# Fitting a helical minibinder to Acriflavine resistance protein A

This site on Acriflavine resistance protein A, from Actinomyces, poses a mixed chemical problem. Its helices present aromatic and aliphatic side chains alongside aspartates and asparagines, so a binder must cover greasy surface without stranding polar groups away from water.

Target sequence: MPLSSDLTTLQTLHSTLSGDVDSAHSIVSGTDTSLASAVWESPNADSFRSAWDEFRPKLIQFEQVLASAACDVANNHNNIAEANGVTDQPELPQVESYDA

Starting binder, with two helices and 73 residues: DDDDDDDDDDDEVEDFLVRIERLFLDHLIDARDLVSDLRDRNPGNPIAGEQHERTIDKLEDYADLIRELFEED

Here is the predicted structure of the unmutated complex.
Amino acid sequence: MPLSSDLTTLQTLHSTLSGDVDSAHSIVSGTDTSLASAVWESPNADSFRSAWDEFRPKLIQFEQVLASAACDVANNHNNIAEANGVTDQPELPQVESYDA
Amino acid sequence: DDDDDDDDDDDEVEDFLVRIERLFLDHLIDARDLVSDLRDRNPGNPIAGEQHERTIDKLEDYADLIRELFEED
Repeated sequence: MPLSSDLTTLQTLHSTLSGDVDSAHSIVSGTDTSLASAVWESPNADSFRSAWDEFRPKLIQFEQVLASAACDVANNHNNIAEANGVTDQPELPQVESYDA
Repeated sequence: DDDDDDDDDDDEVEDFLVRIERLFLDHLIDARDLVSDLRDRNPGNPIAGEQHERTIDKLEDYADLIRELFEED
């Protein structure tokens, strides 16, 4: 049935986008932690800190967009499944972003 | 070559940041394309068609928003 293939495809996409939210957050928190450490002191570290100050808020916004996309994919999946009486597929959860 | 040139280090920082943006943006674009394929495969299911069109529109808006955000400077 094409519908079950569509639902499986949306499940994979939801998983990918959910993972992107977690990855974006891990990059922000990991980079923040590394830059707060006294271990990384060099002219290259100072240059990176400057670039990171500009990039960091954009990546936080990107994380929020990825979560919204994952939610829309979940809604697409869940609405199609419900309207067609599908009972053998999981319900996809909403995805929350991390606040900086 | 890499060991001898400090200018390569600045290029690597910029490449790192660009690669992060590109990765997530590519995932959004791929998502829109994938849902477009699903829409085209199910023309006779009006509920699926409506949901897919709505999702395609949202993903396009998200990709446009991100492109604008990273071009703003």

Every structure and outcome here comes from computation, not from measurement. Each design adds mutations to the incumbent, the best binder so far, and is compared with it.

## A to I at position 31, L to Y at position 69

Binder A31, on the first helix, touches target L13, while L69, on the second, lies against target K58 and Q61. Predicted affinity decreases sharply, and both mutations are dropped. No reliable bound structure emerges; either larger side chain might crowd the interface.

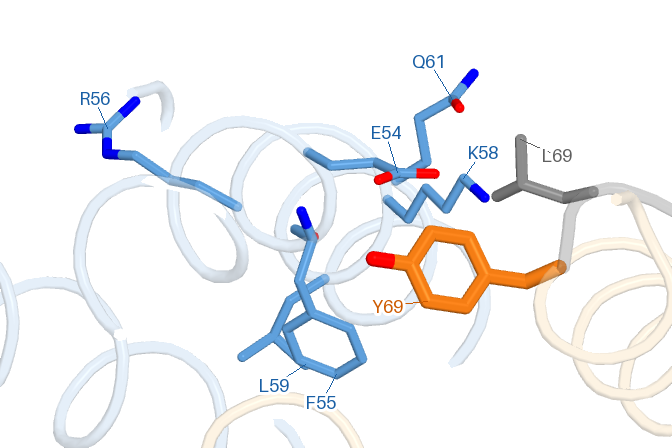
L to Y at position 69, overlaid on the earlier pose near target K58 and Q61, with the old side chain gray, the new orange and target residues blue. Here and below, any dashes link polar atoms that lie close in one sampled model; the text counts only contacts that most of the models share.

## H to N at position 52, Y to F at position 62

On the binder's second helix, H52 hydrogen-bonds to target N76. Binder Y62 covers target V65, S68 and A69 and hydrogen-bonds to D72. The pair is predicted to destabilize the complex greatly and is discarded. The binder's placement becomes uncertain. Losing the tyrosine hydroxyl may contribute, but so may shortening residue 52.

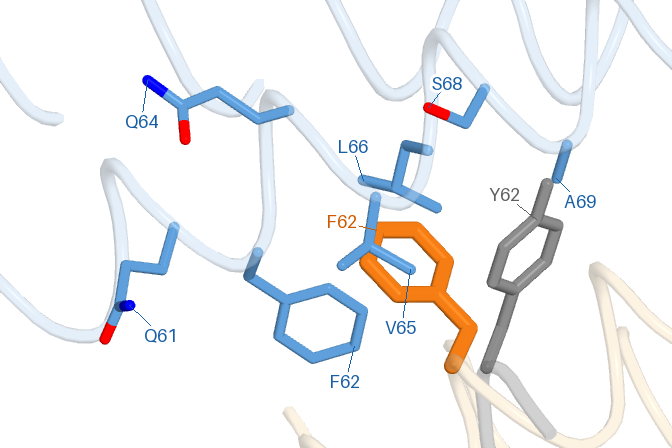
Y to F at position 62, overlaid on the earlier pose near target V65, S68 and A69.

## L to F at position 17, F to L at position 24

On the binder's first helix, L17 touches only target F55, while F24 meets target D20, S23, A24, I27, L59, F62 and L66. Predicted affinity increases, and this design becomes the incumbent.

Binder F17 reaches target F48, A51, W52 and F55, and L24 keeps D20, F62 and L66. The new ring probably suits that aromatic cluster, although the two mutations are not tested separately.

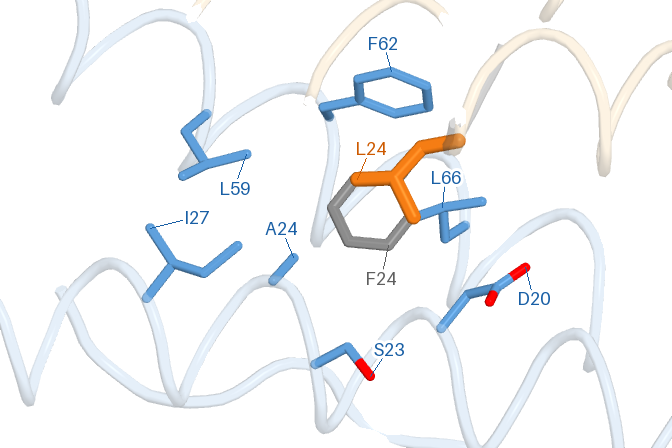
F to L at position 24, among target D20, I27, F62 and L66.

## F to L at position 17, L to A at 24, A to V at 48, L to H at 69

Binder F17 and L24 hold the contacts just described, A48 touches target I80, and L69 meets target K58 and Q61. A large decrease in predicted affinity leaves the incumbent in place.

Binder L17 keeps only target F55, and binder A24 only target L66. V48 still touches target I80, and H69 hydrogen-bonds to target Q61. Thinner packing along the first helix is a plausible cause.

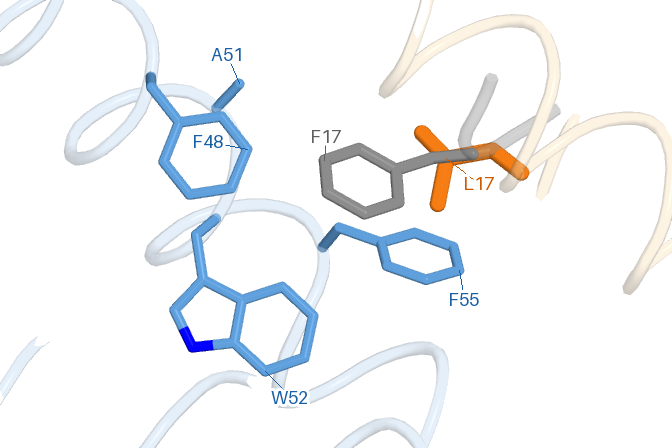
F to L at position 17, beside target F48, A51, W52 and F55.

## N to L at position 42, Y to F at 62, L to D at 69, F to E at 70

Binder loop residue N42 hydrogen-bonds to target D6, and Y62 to target D72. Binder L69 and F70 together cover target F55, K58, Q61 and F62. These mutations are predicted to destabilize the complex severely, and none is kept.

The binder shifts, moving its F62 onto target Q61 and F62. L42 touches target D6 without a hydrogen bond, D69 forms a salt bridge with target K58, and E70 finds no lasting partner. One new ion pair probably cannot repay the lost packing and hydrogen bonds.

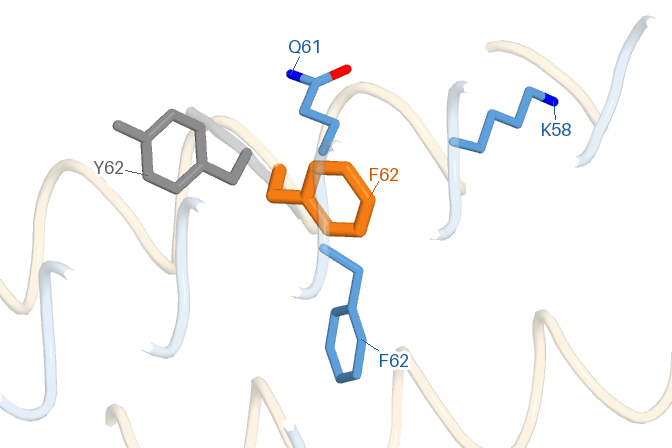
Y to F at position 62 near target K58, Q61 and F62, with the old binder overlaid on the new pose.

## H to N at position 52, I to L at position 66

Binder H52 bonds to target N76, and I66 rests on target F62 and V65. Predicted affinity decreases steeply, so the incumbent stands. Both replacements preserve those interactions, though binder F70 loses target F55. The contacts do little to explain so large a drop.

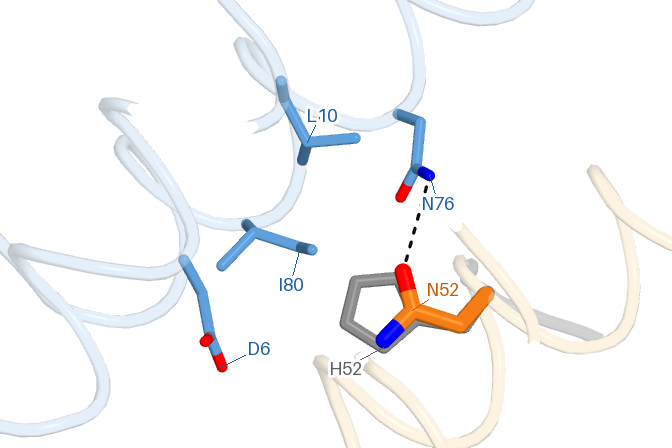
H to N at position 52, near target D6, L10, N76 and I80.

## A to E at position 31, H to L at position 52

Binder A31 sits against target L13, and H52 bonds to target N76. The design is rejected after a large decrease in predicted affinity. It yields no dependable pose, but chemical mismatch is plausible: a carboxylate would face leucine, and a hydrocarbon would face asparagine.

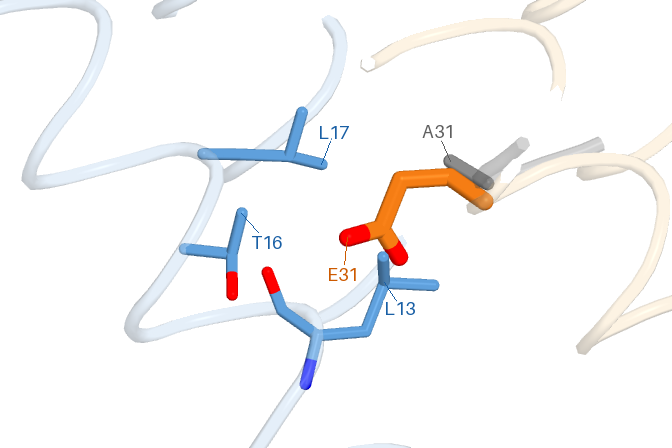
A to E at position 31, overlaid on the earlier pose near target L13, T16 and L17.

## F to V at position 17, Q to E at 51, K to L at 58, F to H at 70

Binder F17 and F70 lie against target aromatics, Q51 hydrogen-bonds to target N79, and binder K58 touches target D72. The set is predicted to destabilize the complex strongly and is dropped.

In a shifted pose, V17 reaches only target F55 and H70 just grazes target K58. Binder E51 loses the hydrogen bond, and L58 meets target D72 without a complementary charge. Several losses probably add up.

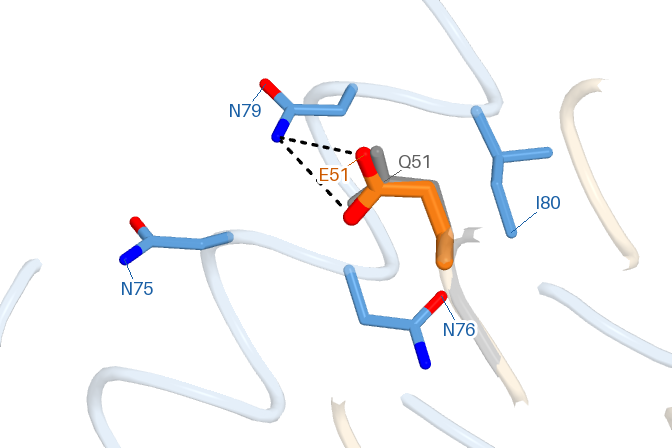
Q to E at position 51, beside target N76, N79 and I80.

## L to W at position 24, L to A at 34, V to S at 35, L to K at 69

Binder L24 contacts target D20, F62 and L66; L34 covers target T9 and L13; V35 brushes target L10, L13 and N76; and L69 meets target K58 and Q61. Predicted affinity decreases greatly, and the incumbent remains.

W24 now touches target L59 and F62, A34 keeps only L13, S35 has no steady partner, and K69 skims target K58. Binder positions 51, 55 and 59 also lose contacts, so the bulky indole may disturb how the helices sit.

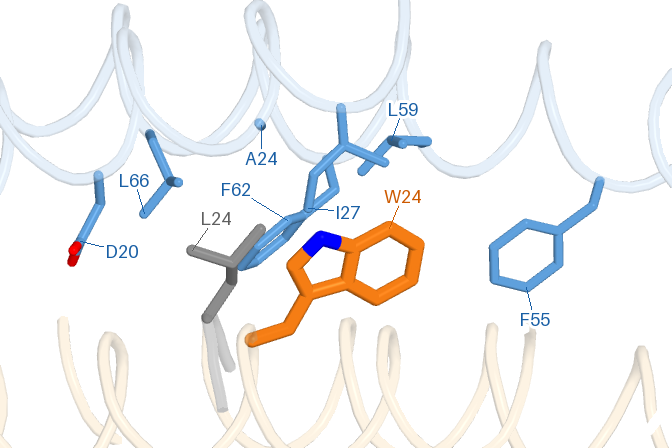
L to W at position 24, among target D20, L59, F62 and L66.

## Y to K at position 62, L to I at position 69

Binder Y62 spans target V65, S68, A69 and D72, while L69 touches target K58 and Q61. Predicted affinity is essentially unchanged, and the pair is not adopted.

Binder K62 retains much of the packing, hydrogen-bonds to target S68 and forms a salt bridge with D72. I69 keeps leucine's partners. Lysine's long chain and charged tip apparently substitute for tyrosine's ring and hydroxyl.

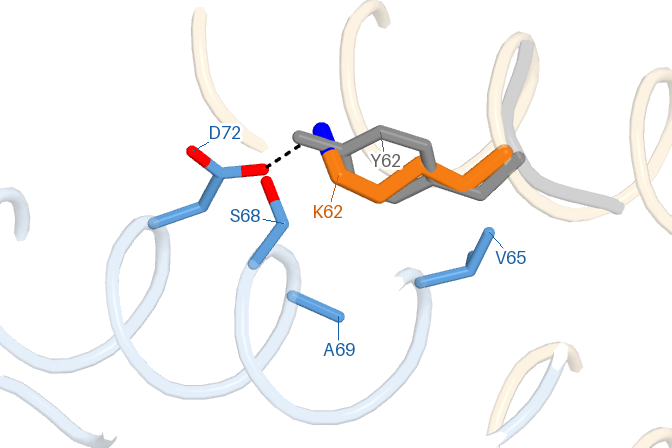
Y to K at position 62, beside target V65, S68, A69 and D72.

## L to Y at position 28, I to Q at position 66

Binder L28 touches target F62 and L66, and I66 meets target F62 and V65 from the other helix. The mutations are predicted to destabilize the complex greatly, and neither is kept. No trustworthy pose results. This hydrophobic patch may tolerate added bulk or polarity poorly.

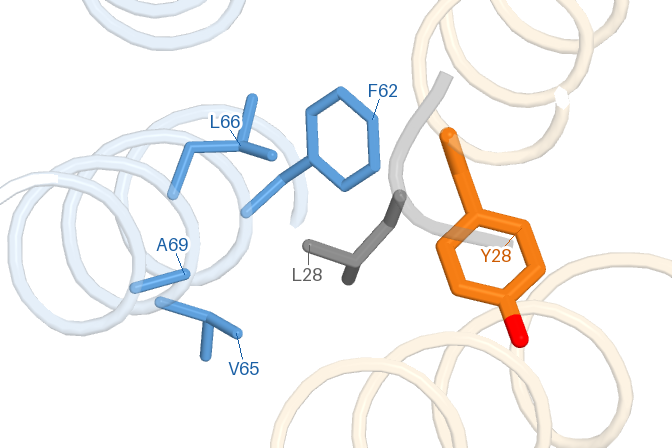
L to Y at position 28, near target F62, V65, L66 and A69.

## E to F at position 21, A to F at position 48

Binder E21 grazes target F62, and A48 touches target I80. Predicted affinity decreases sharply, so the incumbent holds. Binder F21 reaches target K58 and L59, and binder F48 adds target L3, but F70 loses target F55, K58 and F62. The added rings may displace existing packing.

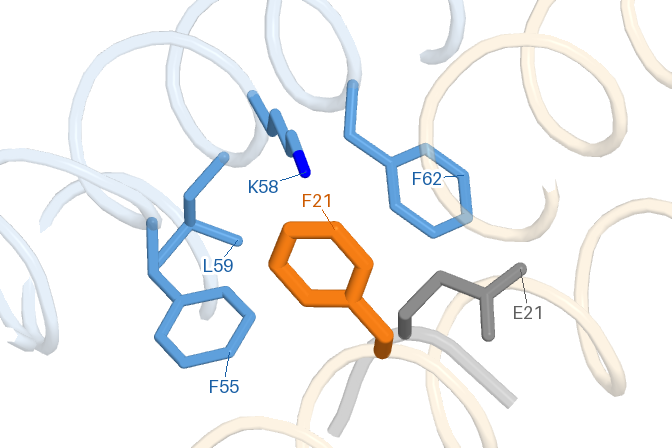
E to F at position 21, near target F55, K58, L59 and F62.

## L to V at position 24, L to R at position 28

Both binder leucines lie against target F62 and L66. Replacing them is predicted to destabilize the complex severely, and the design is discarded. The binder cannot be placed reliably. Valine has less reach, and arginine would probably bury a charge against nonpolar surface.

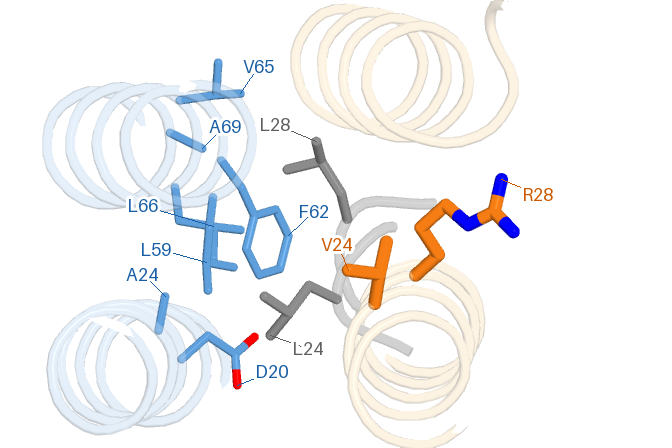
L to V at position 24 and L to R at position 28, near target D20, F62 and L66.

## L to T at position 34, I to V at 47, K to R at 58, Y to K at 62

Binder L34 covers target T9 and L13, I47 touches target A83, and binder K58 and Y62 both meet target D72. Predicted affinity increases, and all four mutations enter the incumbent.

T34 keeps target L13, and V47 keeps A83. Binder R58 and K62 each form a salt bridge with target D72, and K62 also hydrogen-bonds to S68. Charge pairing is a likely reason for the gain, although no mutation is isolated.

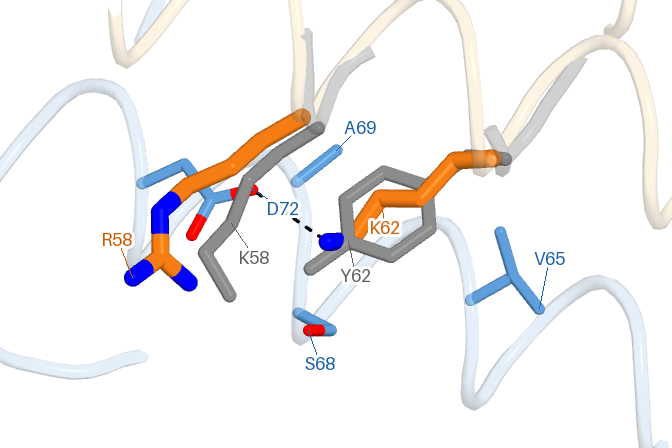
Y to K at position 62 and K to R at position 58, beside target V65, S68, A69 and D72.

## H to M at position 52, L to D at position 59

In this incumbent, H52 hydrogen-bonds to target D6 and N76, and binder L59 touches target A69. Predicted affinity stays about level, and the mutations are not retained.

M52 only brushes target L10, N76 and I80, and D59 makes no lasting contact. A new backbone hydrogen bond between binder Q51 and target N76 may partly compensate.

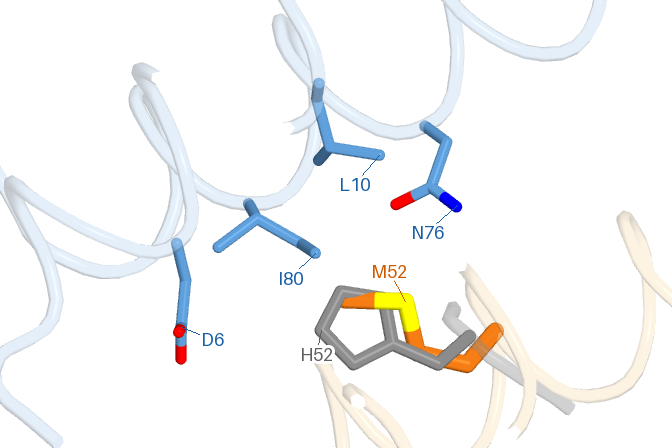
H to M at position 52, near target D6, L10, N76 and I80.

## A to Y at position 31, T to Y at position 55

Binder A31 touches target L13, and T55 hydrogen-bonds to target N76. Predicted affinity decreases steeply, leaving the incumbent unchanged. No convincing bound arrangement appears, perhaps because two large rings cannot fit where small side chains sat.

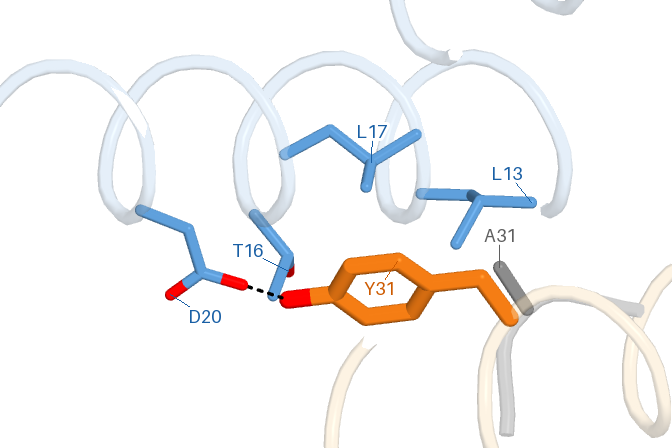
A to Y at position 31, near target L13, T16, L17 and D20.

## I to L at position 66, D to S at position 73

Binder I66 rests on target F62 and V65, while the terminal D73 has no steady partner. The pair is predicted to stabilize the complex and is carried forward.

Binder L66 keeps the same partners, and S73 hydrogen-bonds to target K58. Binder E21 gains packing against target F55 and F62, and L69 against F62, though K62 loses its bond to target S68. The new bond and closer packing may explain the gain. Leucine at 66 fares much worse alongside N52 in an earlier design, so it cannot be credited alone.

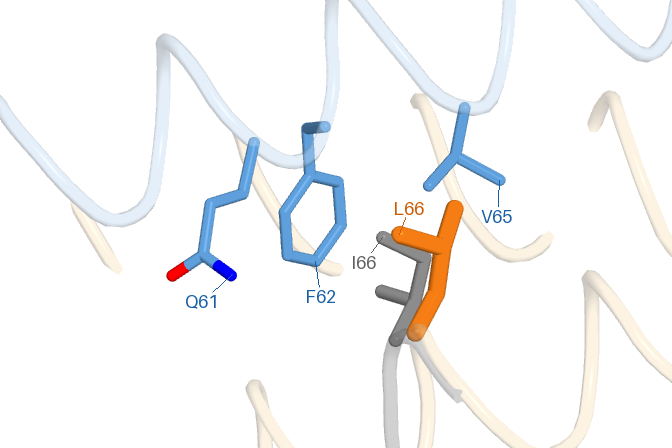
I to L at position 66, beside target Q61, F62 and V65.

## The mutations carried forward

This last design is the best overall, with a large increase in predicted affinity over the start and a confidently modelled interface. It carries F17, L24, T34, V47, R58, K62, L66 and S73.

Final sequence: DDDDDDDDDDDEVEDFFVRIERLLLDHLIDARDTVSDLRDRNPGNPVAGEQHERTIDRLEDKADLLRELFEES

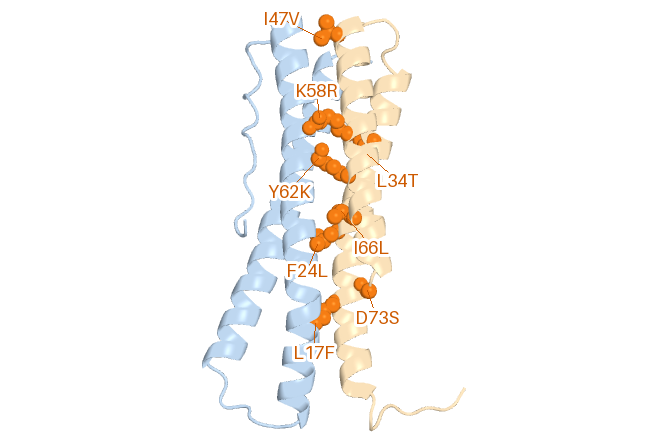
The final complex, with the target pale blue, the binder pale orange and side chains that differ from the start as orange spheres.

## What this target wants from a binder

The predictions favor an aromatic ring at binder position 17, facing target F48, W52 and F55, and medium aliphatic side chains at 24, 66 and 69, around target F62. They favor positive charges at binder 58 and 62 beside target D72. Polar binder residues complete the modelled interface: H27 bonds to target D20, N42 to D6, Q51 to N79, T55 to N76 and S73 to K58. Binder H52 also bonds to target N76, but appears replaceable in at least one combination.

The predictions disfavor enlarging binder positions 31 and 48, putting tryptophan or a small residue at 24, and bringing polar groups to 28 or 66. Because every design combines mutations, these preferences are inferences from combinations.